The target is a GFA family protein from Myxococcia: MTMLSGGCLCGGIRYALHAPIEGMDHCHCSMCRKAHGAAFATYGRVARSGHQLDDDEGLLERYRSSDAVTRSFCRRCGANLLFEHAAMPDAVFVPIGSLDGDPGLRPEAHIFVGSKAVWYDLQDALPRHDAYPPGLAD

The starting design is a 68-residue minibinder: GKRKVSKYPMHVLALLIDVDAMLPKMTPADRREAERLKRRLVEADRQADDREVARIYRRLEEIVAAAQ

Here is the predicted structure of the unmutated complex.
């Protein structure tokens, strides 16, 4: 597996992924839309032990959006770099758009399409799920 | 092992977020049940036990819906 790397817009924060991305989905929930100013956000899960972040300039800022949720971003350029939930201490969630290149895998679905921005129309053939995981509601 | 990866990590994350947002609106009994089920959900996801994830997912959604 080729080591994946990414970082913020200004280059002050860099990261490397030494573990595989475990699932990749387009999330249309309202928090993803607000956090990124976008129609949806693409996230993947990575084992925390495989996520190496380098911040020599001390630019990483944390926003606790709830007691359990922390979103980390570059305070200089605003780029969102990772999402953490306290109940899942062994995982981090990475905005795939912050990777430098092609991760070699593709999103598997659109999830939370019940919260999709009304001004954005889906045009691809990917599975669409309101809130239920594939196969769990069936 | 590489073959024991949960199929639904983003769905689990999203459900945890929904449950957390609704905790203040739950009855004390429902809140206690939801907190217990959150811990079981995370463990089932860690074990890649997709059937248990599905069972807990449905129950937590019922509790969240009742708190509306």
């Amino acid at each position: 597996m080729t080591m994946l790397s990414g970082g913020c817009l200004c280059g002050g924060i860099r990261y490397a992924l030494h573990a595989p991305i475990e699932g990749m989905d387009h999330c249309h929930c309202s928090m993803c839309r607000k956090a990124h100013g976008a129609a949806f956000a693409t996230y993947g899960r990575v084992a925390r032990s495989g996520h190496q972040l380098d911040d020599d300039e001390g630019l990483l800022e944390r926003y606790r959006s709830s007691d359990a949720v922390t979103r980390s971003f570059c305070r200089r350029c605003g780029a969102n770099l990772l999402f953490e939930h306290a109940a899942m201490p062994d995982a981090v969630f990475v905005p795939i758009g912050s990777l430098d290149g092609d991760p070699g895998l593709r999103p598997e679905a659109h999830i939370f399409v019940g919260s999709k921005a009304v001004w954005y129309d889906l045009q691809d053939a990917l599975p669409r799920h309101d809130a239920y995981p594939p196969g769990l509601a069936d | 092992g590489k073959r024991k990866v949960s199929k639904y990590p983003m769905h689990v994350l999203a459900l945890l977020i929904d449950v957390d947002a609704m905790l203040p609106k739950m009855t004390p009994a429902d809140r206690r049940e939801a907190e217990r089920l959150k811990r079981r959900l995370v463990e089932a996801d860690r074990q890649a036990d997709d059937r248990e994830v599905a069972r807990i997912y449905r129950r937590l959604e019922e509790i969240v819906a009742a708190a509306q």

The site spans strands bearing target Y43, R45, F83, H85, F93 and I111, together with nearby loops and the stretch from H129 to L136. All structures and outcomes here come from structure prediction, and none from a binding experiment.

## Candidate 1

With H11F and E61R, the binder outperforms the start in silico and becomes the working design. The start has no reliable placement on the target. Now F11, on binder helix 1, lies against target I111, H129, A131, Y132 and P133, while R61, on helix 3, meets target Y132. Phenylalanine plausibly suits this largely nonpolar patch better than histidine, though either replacement may contribute.

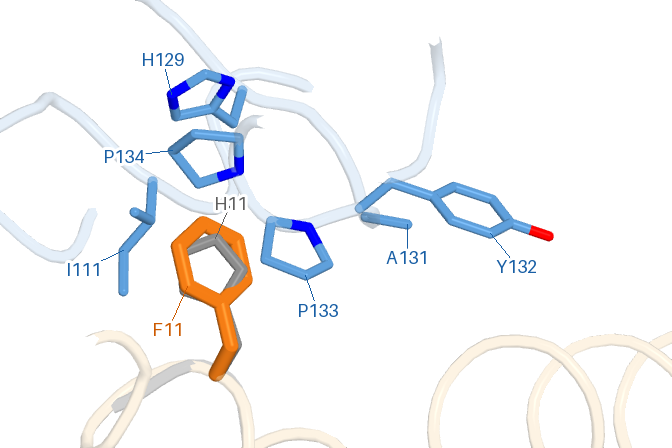
H11F, with the old side chain gray, the new one orange, and target residues including I111, H129 and Y132 blue. Only one of the repeated predictions is pictured each time, with dashes for its possible hydrogen bonds; the text goes by what most predictions agree on, which may be fewer bonds.

## Candidate 2

The combination P9K, I17Y and A54M ranks far worse. In the working design, binder P9 rests on target R45, I17 on M31, V69 and F83, and A54 on L136. The candidate has no dependable pose, perhaps because lysine repels R45 or the larger side chains crowd the interface.

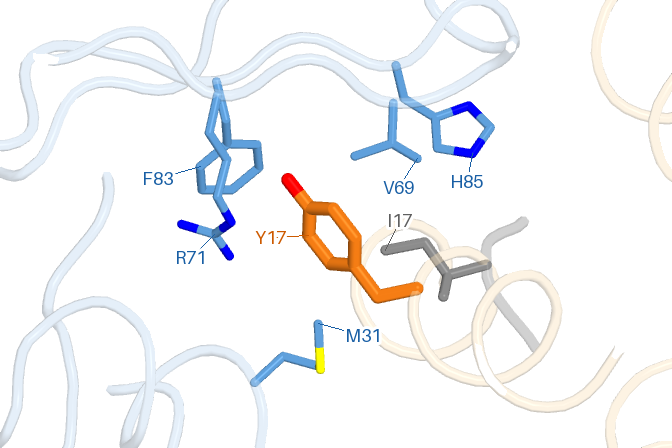
I17Y beside target M31, V69 and F83.

## Candidate 3

V42I with Y57R is predicted to impair binding. Binder V42 touches target A87, while Y57 hydrogen-bonds to the A131 backbone and covers Y132, P133 and L136. Placement becomes uncertain; a charged chain may be a poor substitute for that ring.

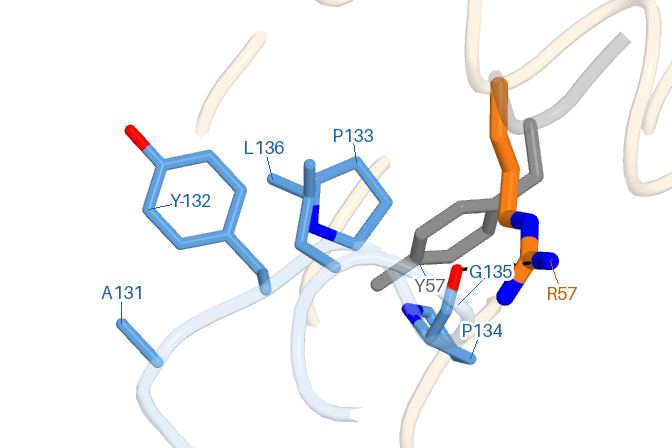
Y57R beside target Y132, P133 and L136.

## Candidate 4

Carrying S6Y and L13I, this candidate underperforms in silico. Binder S6 only grazes target E22 and R45, but L13 sits among target F83, H85 and F93. No clear pose emerges. Isoleucine branches nearer the backbone and may fit those rings less well.

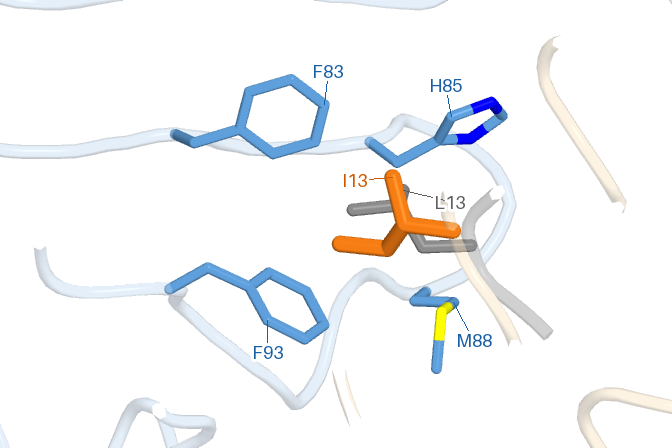
L13I among target F83, H85, M88 and F93.

## Candidate 5

L13S and D45Y are predicted to impair binding severely. Serine removes most of the side chain that meets the target's aromatic cluster, and tyrosine cannot keep the salt bridge from binder D45 to target R45. Either loss could explain why the binder is no longer reliably placed.

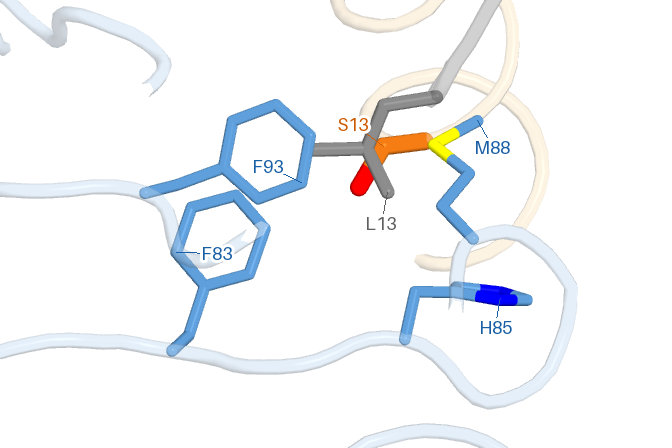
L13S among target F83, H85, M88 and F93.

## Candidate 6

Together, S6A, P9L and L16V rank far worse. Binder S6 and P9 lie by target R45, and L16 leans on target H85, A87 and M88. The new pose is unresolved, but valine's shorter reach and weaker preference for helices may contribute.

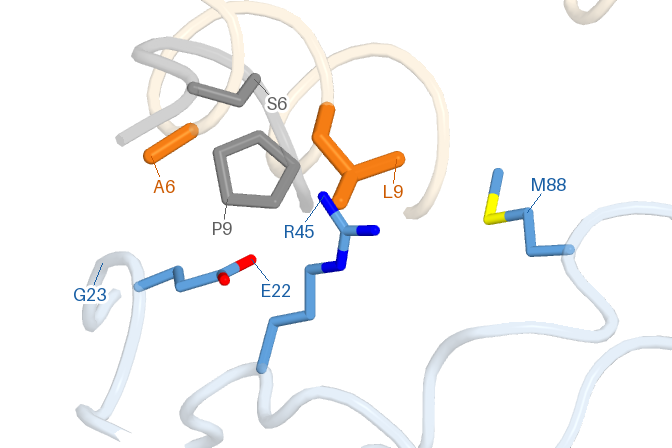
P9L and S6A near target E22, G23 and R45.

## Candidate 7

The pair L13W and R61K underperforms in silico. Neither binder L13's contact with the aromatic cluster nor R61's with target Y132 has a trustworthy counterpart afterward. Tryptophan may be too bulky, and lysine lacks arginine's flat group for lying against a ring.

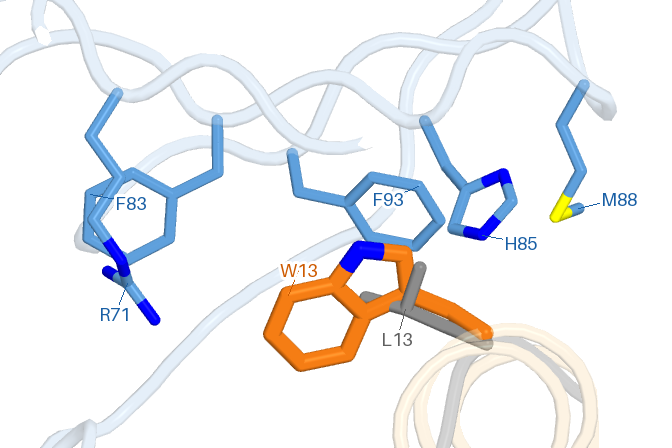
L13W among target F83, H85 and F93.

## Candidate 8

With L16E and R61E, the design ranks far worse. Both introduce negative charge at packing contacts: binder 16 against target H85, A87 and M88, and binder 61 against Y132. The cost of shielding carboxylates from water may explain the lack of a settled pose.

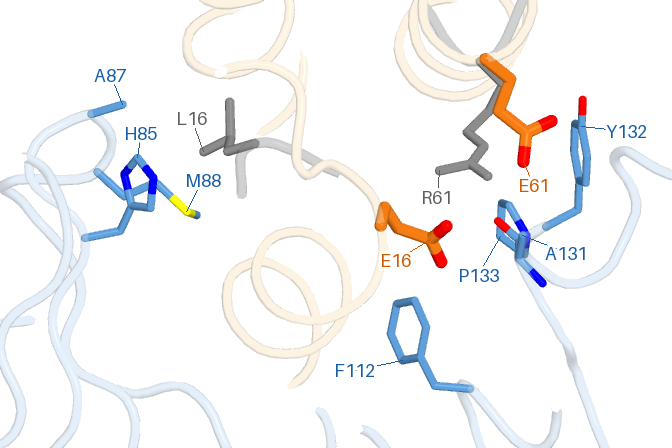
L16E and R61E, superimposed on the working design's pose, near target H85, M88 and Y132.

## Candidate 9

Y8D, D45I and A54P are predicted to impair binding greatly. They remove the binder ring resting on target P133 and P134, eliminate the charge paired with target R45, and put proline into helix 3 opposite target L136. Placement becomes unreliable, possibly through both lost contacts and helix distortion.

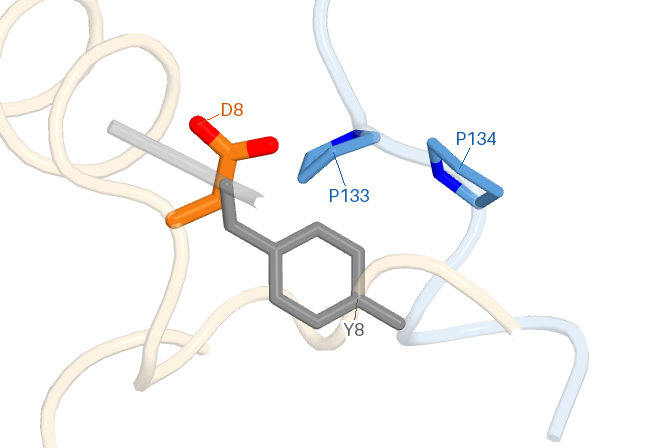
Y8D beside target P133 and P134.

## Candidate 10

A binder bearing L13M, L16S and R58T underperforms by a wide margin in silico. Its two leucines formerly covered adjoining surfaces around target H85, whereas R58 only brushed target L136. Disturbing the leucine pair is a plausible reason that no firm pose remains.

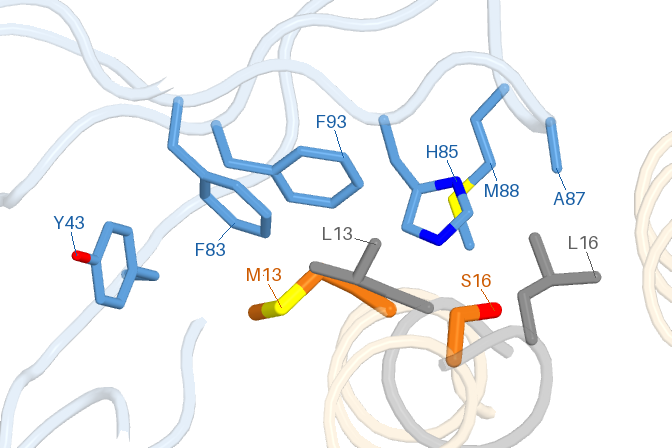
L13M and L16S near target F83, H85, M88 and F93.

## Candidate 11

P9A plus V12G ranks far worse. Binder P9 contacts target R45, and V12 contacts target M88; the candidate cannot be placed with confidence. Glycine offers no side chain for packing and may also loosen helix 1.

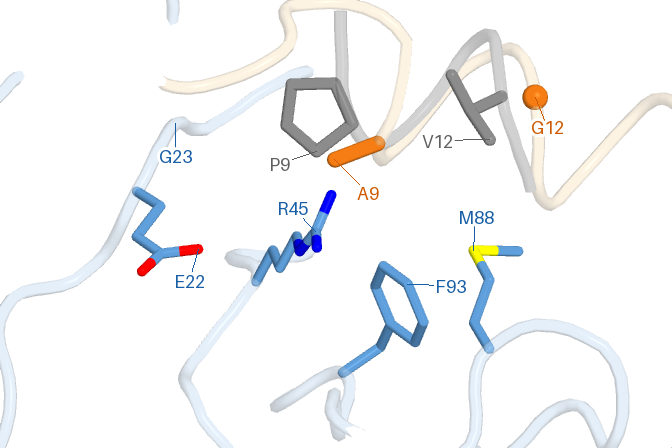
P9A and V12G near target R45 and M88.

## Candidate 12

The replacements V12L, L16H and R46F are predicted to impair binding sharply. The first two alter binder side chains that share target M88, and the third gives up a salt bridge to target D90. With no credible new pose, their effects cannot be separated.

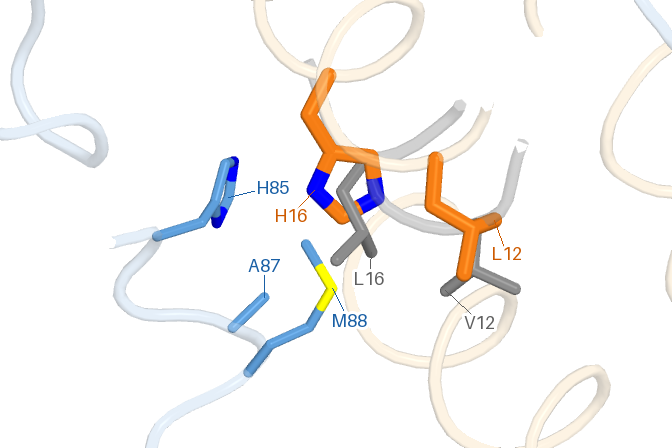
L16H and V12L beside target H85, A87 and M88.

## Candidate 13

P9A with Y57G ranks about the same, so the working design stays unchanged. Binder A9 makes a backbone hydrogen bond to target R45, while G57 loses the tyrosine's contacts. The contacts do not clearly explain why that loss is tolerated. The result does cast suspicion on V12G in candidate 11.

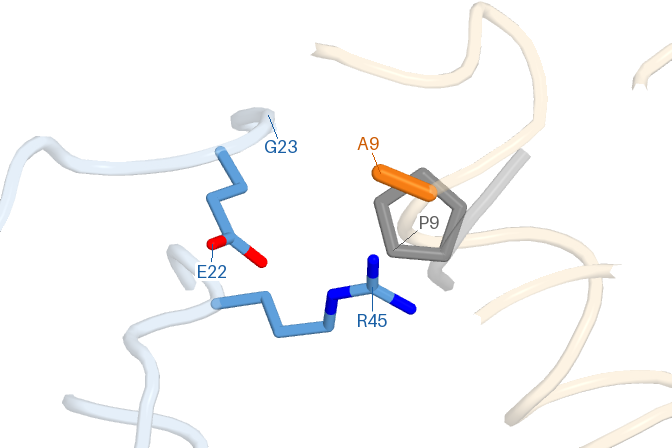
P9A beside target E22, G23 and R45.

## Candidate 14

With P9W and I56V, the candidate far outperforms the working design in silico and takes its place. Where proline touched only target R45, binder W9 spreads over G23, Y43, G44, R45 and F93. Binder V5 also reaches R45, and M10 loses F93. The target glycines probably leave room for a broad ring. Binder position 56 makes no persistent target contact in either form, so W9 is the likelier cause, though it is not tested alone.

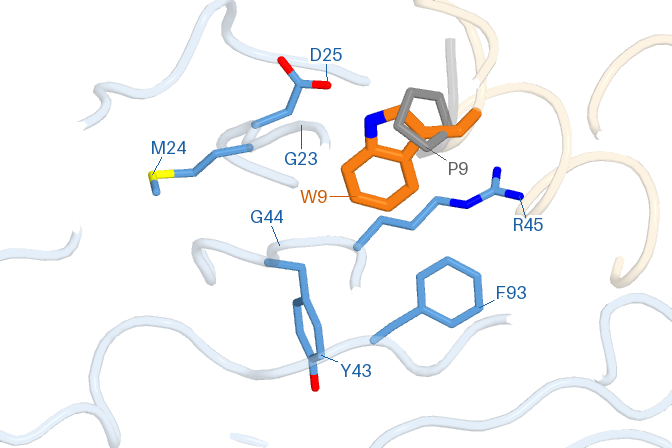
P9W beside target G23, Y43, G44, R45 and F93.

## Candidate 15

M10K and D20E rank far worse. Binder M10 lies against target D25, C27 and I111; lysine keeps only the latter two. Binder E20 gains a hydrogen bond to target H85, W9 gains one to the E22 backbone, and L13 reaches M88. Partly burying a charge at position 10 may outweigh these additions.

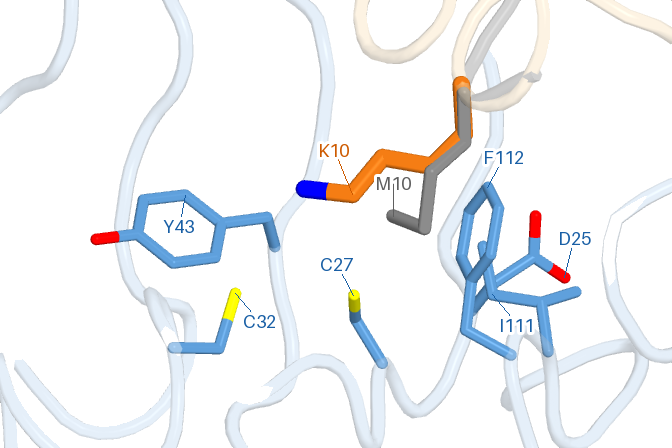
M10K beside target D25, C27 and I111.

## Candidate 16

K4T, A54E and Y57F are predicted to improve binding, and all enter the working design. Binder T4 now skims target E22, and position 54 shifts from target L136 to G135. Binder F57 keeps Y132 and gains L136, giving up P133 and the hydrogen bond to A131.

Elsewhere, binder L13 and V42 reach target M88, R61 hydrogen-bonds to the L136 backbone, and F11 loses A131. The benefit may reflect a small resettling of the whole interface.

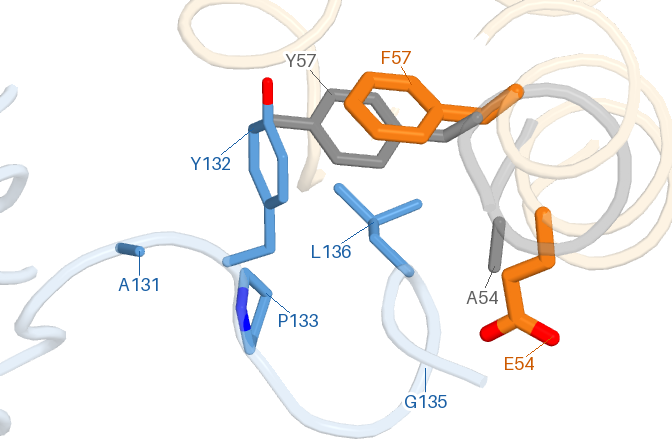
Y57F and A54E near target Y132, G135 and L136.

## Candidate 17

Combining F11M, L13F and E54T gives a design that underperforms in silico. Binder position 11 trades target F112 and L136 for A131, F13 adds target V69, and position 54 moves from G135 to P133 and L136. Binder D20 also loses a hydrogen bond to target H85. Flexible methionine may fill its patch less well than a ring.

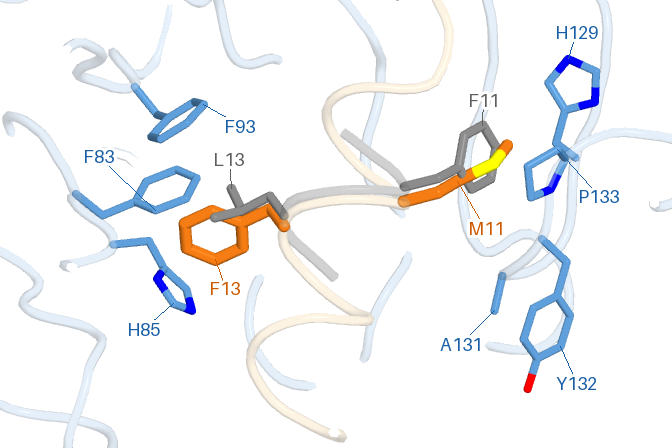
F11M and L13F near target F83, F93, H129 and Y132.

## Candidate 18

M10Y with F11L ranks far worse. Binder Y10 keeps target I111 and gains H129 but leaves D25, C27 and Y43. Binder L11 retains only target Y132 and P133. A new hydrogen bond from binder D18 to Y132 apparently cannot offset the thinner packing.

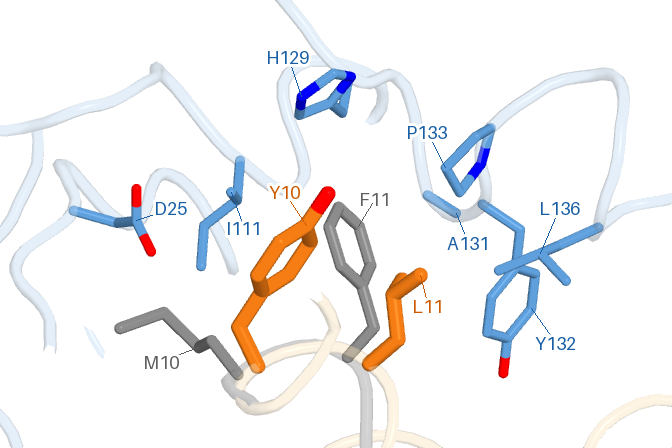
F11L and M10Y near target I111, H129, Y132 and P133.

## The resulting design

Candidate 16 is the best overall and ranks far better than the start, carrying K4T, P9W, H11F, A54E, I56V, Y57F and E61R with a confidently predicted interface.

Its sequence is: GKRTVSKYWMFVLALLIDVDAMLPKMTPADRREAERLKRRLVEADRQADDREVERVFRRLREIVAAAQ

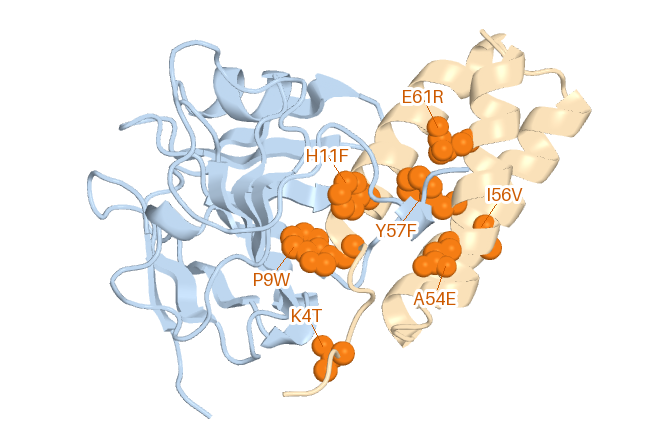
The final complex, with the target pale blue, the binder pale orange, and side chains that differ from the start as orange spheres.

The predictions favor a hydrophobic face on binder helix 1. It presents tryptophan at 9 to target G23, G44 and R45, methionine at 10 to C27 and I111, and phenylalanine at 11 to the patch around F112 and Y132. Leucines at 13 and 16 cover target H85 and M88.

Around this core, binder D45 and R46 pair with target R45 and D90, while binder F57 and R61 rest on target Y132. Position 57 appears not to need a hydroxyl group.

The predictions disfavor charged or small polar residues on the hydrophobic face, glycine at 12, proline at 54, and loss of those salt bridges. Every candidate that replaces binder L13 or L16 ranks worse, even with another hydrophobic residue. Because the replacements come in groups, these preferences are inferences, but they suggest that this target selects for side-chain shape as well as hydrophobicity.